Designing a minibinder against a bacterial NAD(P)-binding protein

The target was a bacterial protein containing an NAD(P)-binding domain, and the sequence used may be just one domain of it.

Target sequence: MGIKFSLNRPENLQVSLIEIGETHETHWRKEDTMKITIIGGSKGTGAHVGAAALQAGDEVTVLSRSGDVPGVVRSVVGSATDSAAVGKAIAGADAVVVTVGGAKGVENQRATVTRTVIAAMKEAGVRRLIVQSSLGAGDSASQLPAPLNLITPIVLAKPLADHNEQEAAVEKSGLDWTIVRPSGLSDKPATGEVKALEADQDGKLGGSISRADLAAYMLAAVTDQSTFRKAIGVSSR

Starting binder, 73 residues: MKINVEAFGLPPKDEKFLKRMVKELEEAKSFKEMKEIISDFYDEYGNLAPAEFIVIIYFLINKGIKLLLKDLQ

Predicted complex (target, then binder):
Amino acid sequence: MGIKFSLNRPENLQVSLIEIGETHETHWRKEDTMKITIIGGSKGTGAHVGAAALQAGDEVTVLSRSGDVPGVVRSVVGSATDSAAVGKAIAGADAVVVTVGGAKGVENQRATVTRTVIAAMKEAGVRRLIVQSSLGAGDSASQLPAPLNLITPIVLAKPLADHNEQEAAVEKSGLDWTIVRPSGLSDKPATGEVKALEADQDGKLGGSISRADLAAYMLAAVTDQSTFRKAIGVSSR
Amino acid sequence: MKINVEAFGLPPKDEKFLKRMVKELEEAKSFKEMKEIISDFYDEYGNLAPAEFIVIIYFLINKGIKLLLKDLQ
Repeated sequence: MGIKFSLNRPENLQVSLIEIGETHETHWRKEDTMKITIIGGSKGTGAHVGAAALQAGDEVTVLSRSGDVPGVVRSVVGSATDSAAVGKAIAGADAVVVTVGGAKGVENQRATVTRTVIAAMKEAGVRRLIVQSSLGAGDSASQLPAPLNLITPIVLAKPLADHNEQEAAVEKSGLDWTIVRPSGLSDKPATGEVKALEADQDGKLGGSISRADLAAYMLAAVTDQSTFRKAIGVSSR
Repeated sequence: MKINVEAFGLPPKDEKFLKRMVKELEEAKSFKEMKEIISDFYDEYGNLAPAEFIVIIYFLINKGIKLLLKDLQ
């Protein structure tokens, strides 16, 4: 019987679901708290991701050195290069979001943290990884508007090298990863609209994205299988 | 000429960071130091937006080329 419908694909189990009509998917439709761990979640884009996730009803764990996070999140205090702290933060997570930046005097912090996170995710059996990179990383400089596309490789060579190593580690991880490459970051209010270009798409992005728009995009990507194993440049509209 | 950072109309935190970058670039004594300042700002602030690139282009044209040529000599 009829459940077929919303059914309604071979791999779709709703045919088993005549009792299933109840808009059976309503019960199945988990409203569903995602368990999201944010590495670098105490400030900047990471704090915006945490706030957006809490507003969506998700459980949030933040790993930070300070421990100074909103009281509604689970806080793990520690270095993002400490395998034990990272393992504690990601235990039981549905997804991990990495938003770490660089630090003065520290070589390749983004890549080092990201490698630590990947190793801990494999150990814990956590597969969904969202990483904040940058436009200009990999093959993405051409998506920046002129003259940014020419200036960026010259003046930002050092941080872009870190992002390139970070992206290489992600691409080799075997995880269900997404690399998000934001344009210039801003504290302007969210526009609610993000332009996105995959790495192999022609076109140009705008010069900036608000941290709130970036965070909303990264959070939406957690459950969006169309973003799996892609590097995606983003700007606010 | 002085850069009027307030003319960009940036959010307060963005403006504060850009004012700091301007001050550090004004004090830079080598092209290497200018690149380090820009990289350090990126590491702390995040990816640079158009207002920051306008400032960077200004400093490259008015100061950076002279410092680069000095460093190469």

The site on the target included a largely nonpolar helical stretch from L148 to H163, a strand and loop segment from P182 to K188, and a loop from G101 to K104, with S134, R110 and R211 nearby. Nothing here was measured; every structure and outcome is a computed prediction. Each variant was made from the running best and compared with it, and mutation positions always refer to the binder.

1. The first mutation was Y to L at position 45, in the second helix, where the tyrosine's backbone had hydrogen-bonded to target R211. The model judged this variant less likely to bind. That bond survived, but binder D14 lost its salt bridge to R211 and binder D43 its backbone bond to target G102. The tyrosine may have helped to position these polar contacts. The starting design stayed the running best.

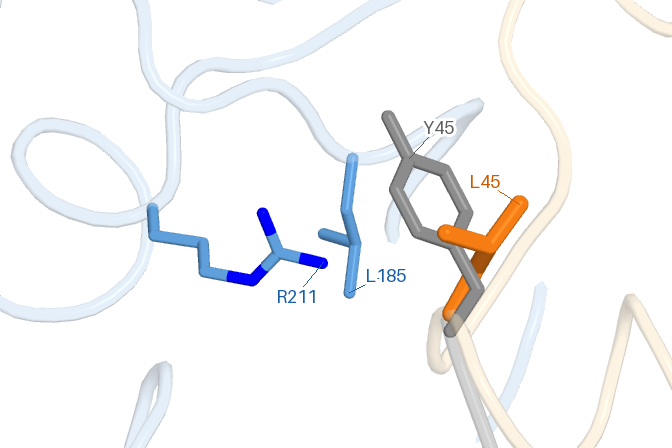
Y to L at position 45 near target L185 and R211, with the old side chain gray, the new one orange and target residues blue. The close-ups each come from a single predicted structure, whose polar contacts are dashed; only those that persist from model to model count as bonds in the text.

2. In the loop after that helix, L became Y at position 48. The leucine had rested against target L156. By the model, this variant was more likely to bind, and it became the running best. Tyrosine kept the contact, while binder F53 also reached L156 and binder I57 met target I151. Despite a couple of losses elsewhere, the larger ring perhaps helped the nonpolar surfaces fit together.

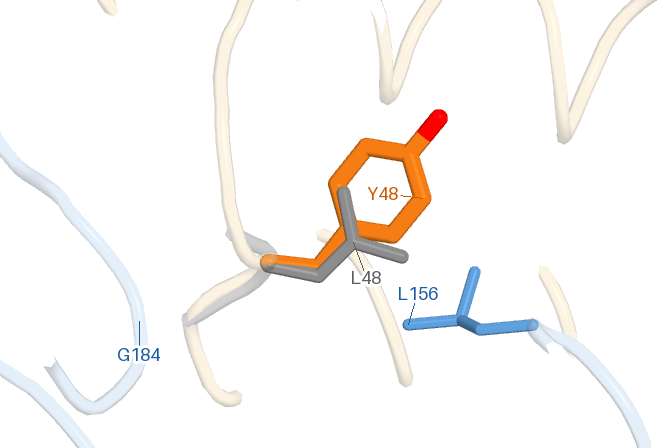
L to Y at position 48, beside target L156 and G184.

3. Next came D to Y at position 14, in the first helix. The aspartate had touched target S186 and D187, hydrogen-bonded to the backbone of D187 despite their like charges, and formed a salt bridge with R211. Binding became far less likely in the model. Tyrosine made no lasting contact, and the binder shifted, pulling its P11 and K13 off the target. The small, charged side chain had probably anchored this edge.

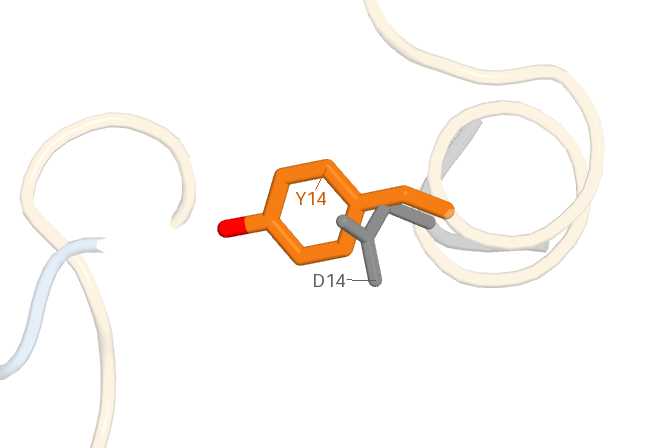
D to Y at position 14, with the earlier binder overlaid and no target residue close enough to draw.

4. This variant combined Y to T at position 48 with F to M at position 53, in the third helix. Both rings had touched target L156, and the phenylalanine also L148, I151 and T152. The pair was predicted to be much less likely to bind. Threonine only grazed target L185, methionine met L148, T152 and V155, and neither held L156. Lost aromatic packing is a plausible cause, though neither mutation can be blamed alone.

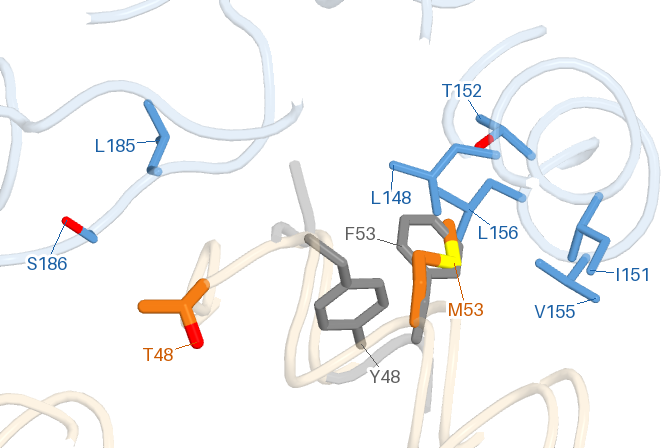
Y to T at position 48 and F to M at position 53, with target L148, I151, T152, V155, L156 and L185.

5. In the second helix, I was changed to D at position 38, where it had only brushed target V155 and L156. The model rated the result far less likely to bind. Aspartate brushed the same residues, so the contacts do not explain the drop. A charge beside nonpolar groups may have been costly to shield from water, or may have disturbed the binder's own core.

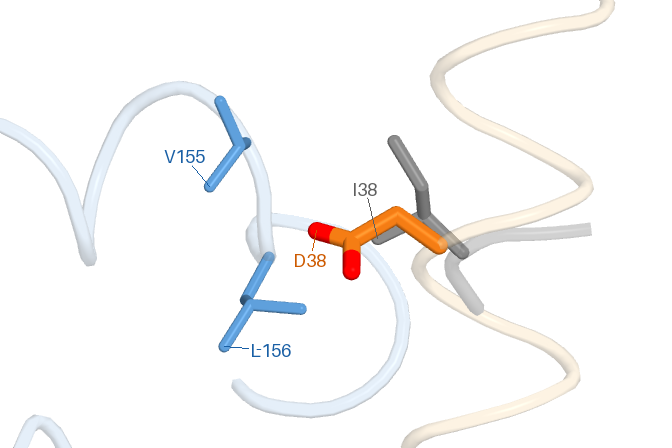
I to D at position 38, near target V155 and L156.

6. The next mutation was L to F at position 60, a third-helix residue in faint contact with target V155. The modelled likelihood of binding fell steeply. Phenylalanine found no steady partner, and the binder moved, losing its contacts with target D187 and K188. The position may have required leucine's particular shape, as nonpolar character was evidently not enough.

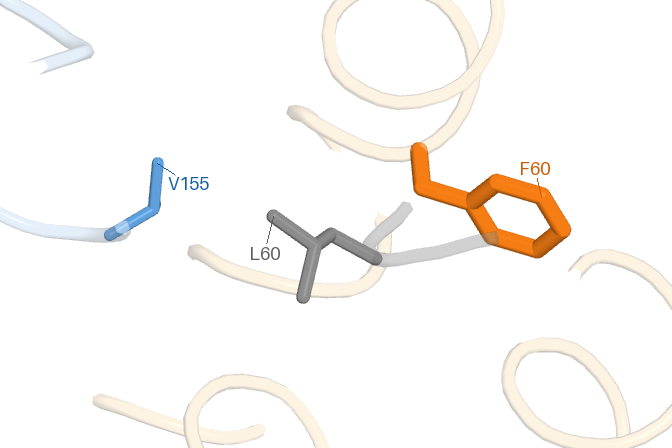
L to F at position 60, with target V155.

7. Here D to Y at position 14 was paired with N to H at position 47. The aspartate had held target S186, D187 and R211. The asparagine, in the loop, had hydrogen-bonded to target S134 and the backbones of P182 and L185, while touching S183 and G184. This variant was far less likely to bind, by the model. The binder shifted, tyrosine bonded to D187, and histidine merely grazed L185 and R211. Since the tyrosine had already done badly alone, histidine's share was unclear.

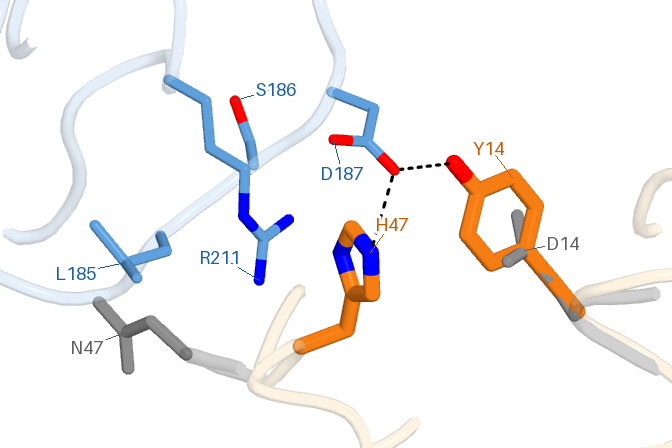
D to Y at position 14 and N to H at position 47, with the earlier binder overlaid, near target L185, S186, D187 and R211.

8. In the second helix, Y became I at position 42. The tyrosine had lain against target R110, L156, P159 and H163, with hydrogen bonds to S134 and H163. The model found binding much less likely and could not place the binder reliably. A shorter, branched side chain presumably could not cover the surface that the flat ring had spanned.

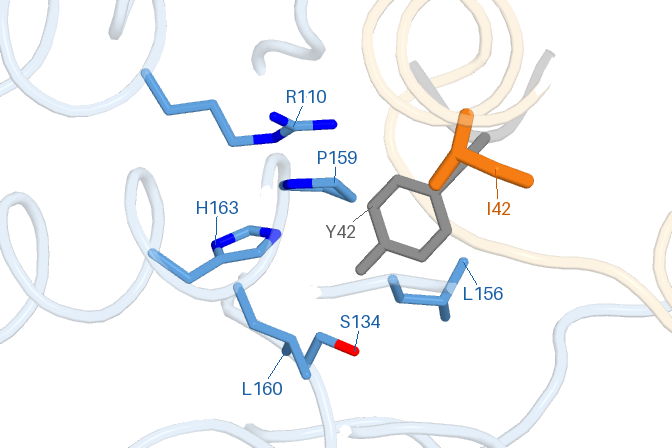
Y to I at position 42, among target R110, S134, L156, P159 and H163.

9. Another variant put Y for L at position 60, at the fringe of target V155. It too came out far less likely to bind in the model. Like phenylalanine, tyrosine made no stable contact, and the binder slid away from target D187 and K188. The similar behavior of the two rings suggested a poor steric fit.

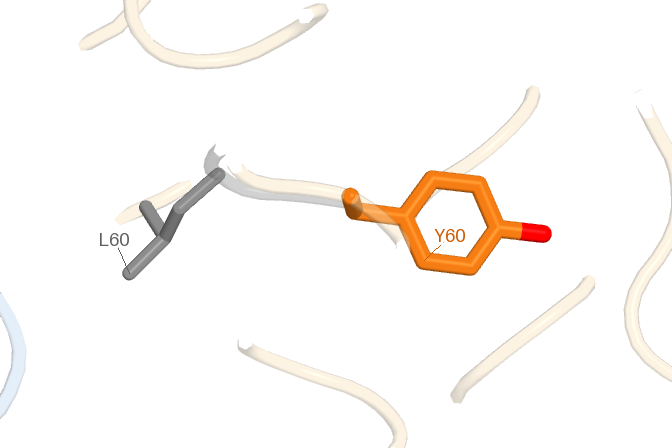
L to Y at position 60, with the earlier binder overlaid and no target residue within drawing range.

10. Two mutations came together, N to E at position 47 and F to T at position 53. The asparagine had bonded to target S134, P182 and L185, and the phenylalanine had covered L148, I151, T152 and L156. Predicted binding became far less likely, and no trustworthy arrangement emerged. Disrupting a polar anchor and a nonpolar one at once could account for this, but their effects could not be separated.

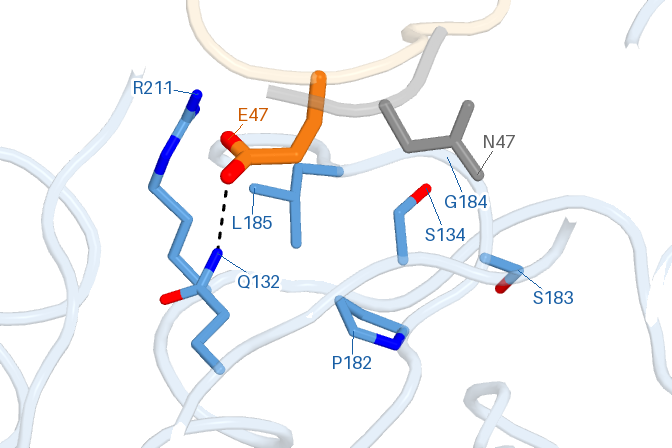
N to E at position 47, with target S134, P182, S183, G184 and L185.

11. The ring lying against target R110, L156, P159 and H163 was replaced by Y to L at position 42. According to the model, this variant was much less likely to bind, and its placement was uncertain. Leucine is a better helix former than isoleucine, yet both fared badly, which pointed to the missing ring or its hydroxyl.

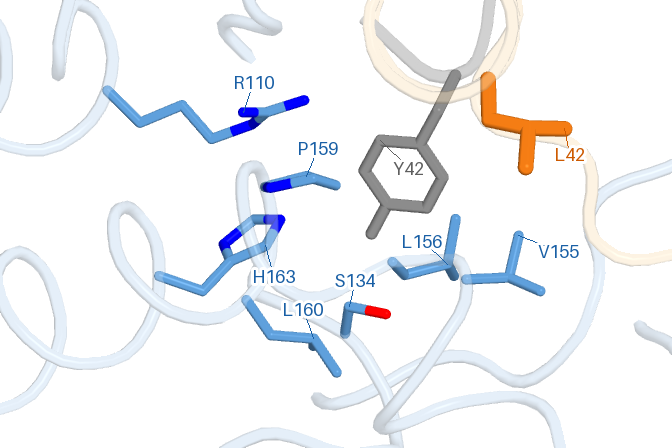
Y to L at position 42, among target R110, S134, L156, P159 and H163.

12. A charge was reversed by D to K at position 40, in the second helix, where the aspartate had touched target K104. The computed chance of binding dropped sharply. The new lysine made no persistent contact, and repulsion from K104 is a reasonable explanation.

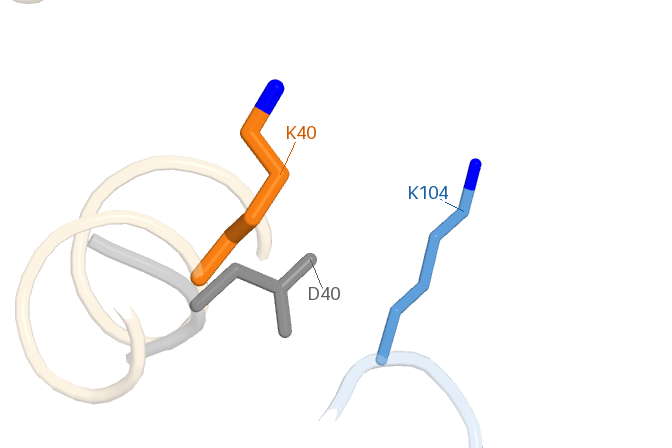
D to K at position 40, near target K104.

13. Then F was changed to W at position 53, whose ring had sat against target L148, I151, T152 and L156. The model considered this variant more likely to bind, and it took over as the running best. Tryptophan kept all but T152, and binder I38 settled against target V155. The broader ring probably filled this nonpolar patch more fully.

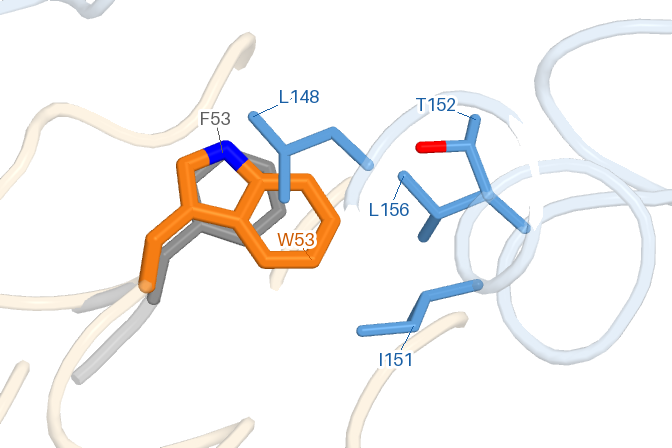
F to W at position 53, against target L148, I151, T152 and L156.

14. In the loop before the first helix, P became I at position 11. The proline had touched target D187 and K188. The variant was about as likely to bind, by the model, and was not kept. The binder shifted, bringing isoleucine against target K43. Binder D14 lost its contacts with S186 and D187, while binder S39 gained a bond to the backbone of target V155, so gains and losses may have cancelled.

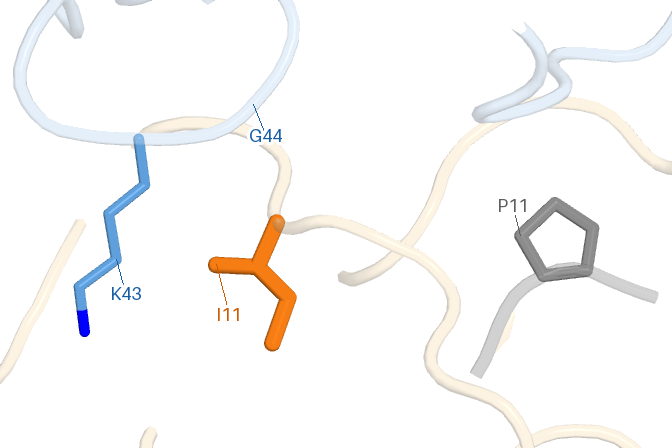
P to I at position 11, with the earlier binder overlaid, near target K43 and G44.

15. This variant joined K to H at position 13, in the first helix, with G to M at position 46, in the loop. The lysine had touched target D187, and the glycine had scarcely reached L185. The predicted likelihood of binding hardly moved, and the running best stayed. Histidine kept D187 and methionine reached target V100, G101 and Q132, but binder Y45 lost its backbone bond to R211. Added contacts thus brought no net benefit.

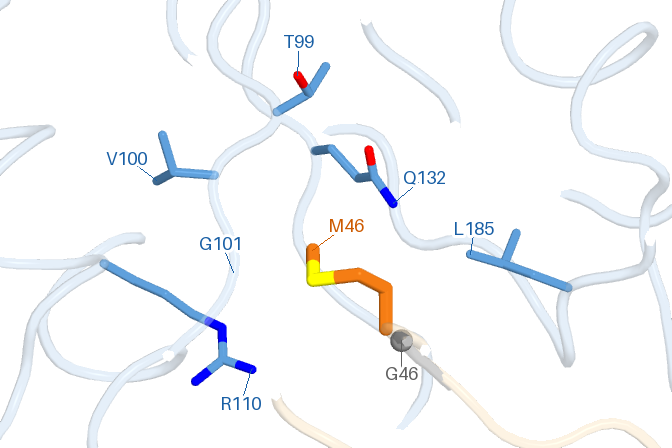
G to M at position 46, with target V100, G101, Q132 and L185.

16. The following mutation was L to K at position 60, where leucine by now rested firmly on target V155. The model made binding far less likely and gave no dependable placement. A charged group probably suited this nonpolar spot poorly. Together with the two rings tried here, it suggested a need for a medium-sized aliphatic residue.

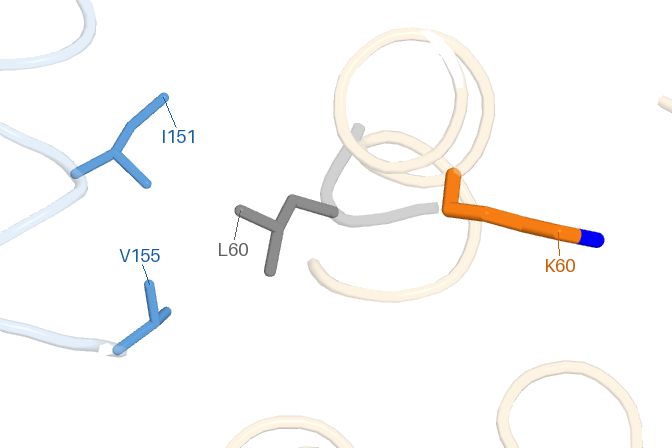
L to K at position 60, laid onto the earlier design's pose, with target I151 and V155.

17. A side chain was removed by N to G at position 47, which had bonded to target S134, P182 and L185 and touched S183 and G184. This variant was less likely to bind in the model. Only the backbone bond to L185 remained. With no accompanying mutation, the result suggested that asparagine's side chain mattered, although glycine may also have loosened the loop.

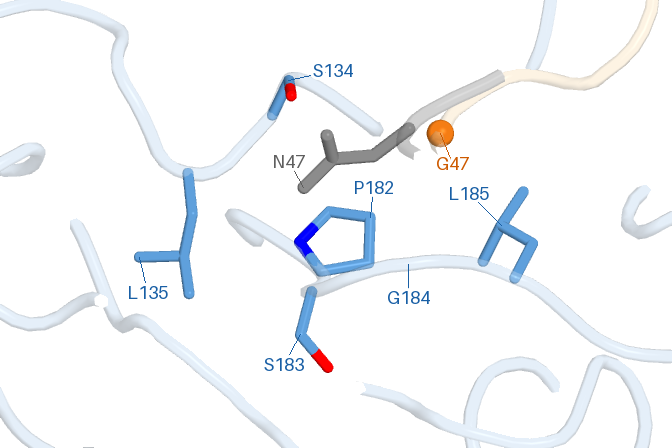
N to G at position 47, beside target S134 and P182 to L185.

18. Here Y to F at position 42 came with Y to Q at position 45. The first tyrosine had bonded to target S134 and lain against L156, P159 and H163, and the second had bonded through its backbone to R211. By the model, the pair was more likely to bind, and it became the running best. Phenylalanine lost the S134 bond but kept the packing, glutamine hydrogen-bonded to R211, and binder S39 bonded to the backbone of target V155. Neither mutation can take the credit alone, but the hydroxyl at position 42 appeared dispensable in this setting.

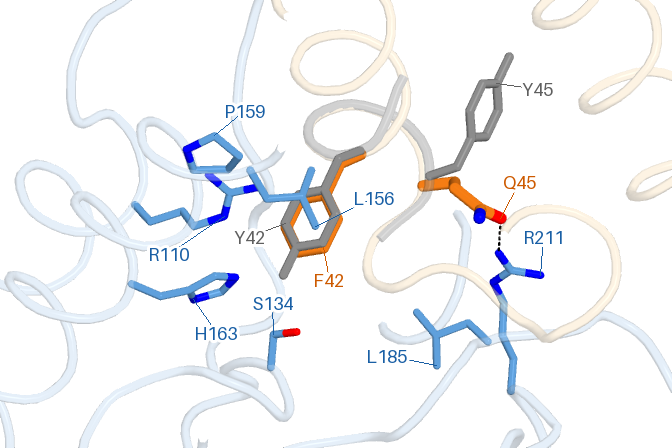
Y to F at position 42 and Y to Q at position 45, with target S134, L156, P159, H163 and R211.

That last variant was the best overall, far more likely to bind than the start by the model, and its interface was predicted with confidence. It carried L to Y at position 48, F to W at position 53, Y to F at position 42 and Y to Q at position 45.

Final binder: MKINVEAFGLPPKDEKFLKRMVKELEEAKSFKEMKEIISDFFDEQGNYAPAEWIVIIYFLINKGIKLLLKDLQ

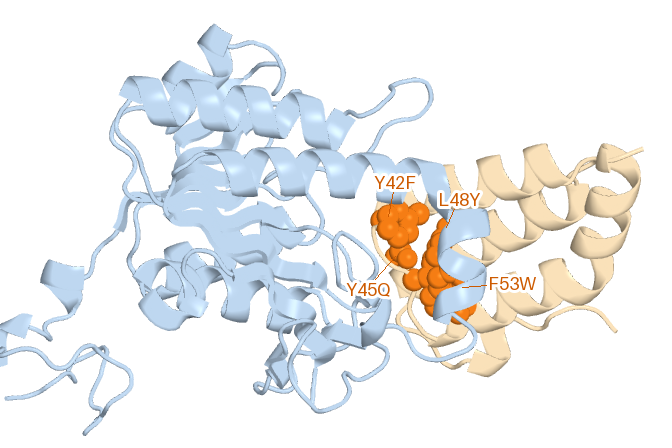
The final complex, with the target pale blue, the binder pale orange and the side chains that differ from the start as orange spheres.

On the target's nonpolar helical stretch, the predictions favored aromatic binder residues: a ring at position 42 against L156, P159 and H163, and tryptophan at position 53 against L148, V155 and L156. Tyrosine was preferred to leucine at position 48, perhaps indirectly, since it made no steady target contact in the final model. Beside target V155, they favored isoleucine at position 38 and leucine at position 60.

On the polar side, the predictions favored binder N47 against target P182 to L185, and binder D14 against S186, D187 and R211. Binder Q45 bonded to R211 and binder D43 held target G102 and R110, though neither contribution was tested alone. Positions 11, 13 and 46 seemed more tolerant. The changes to avoid, by the model, were an aliphatic residue at position 42, aspartate at 38, rings or lysine at 60, lysine at 40, leucine at 45, tyrosine at 14, and loss of the asparagine at 47.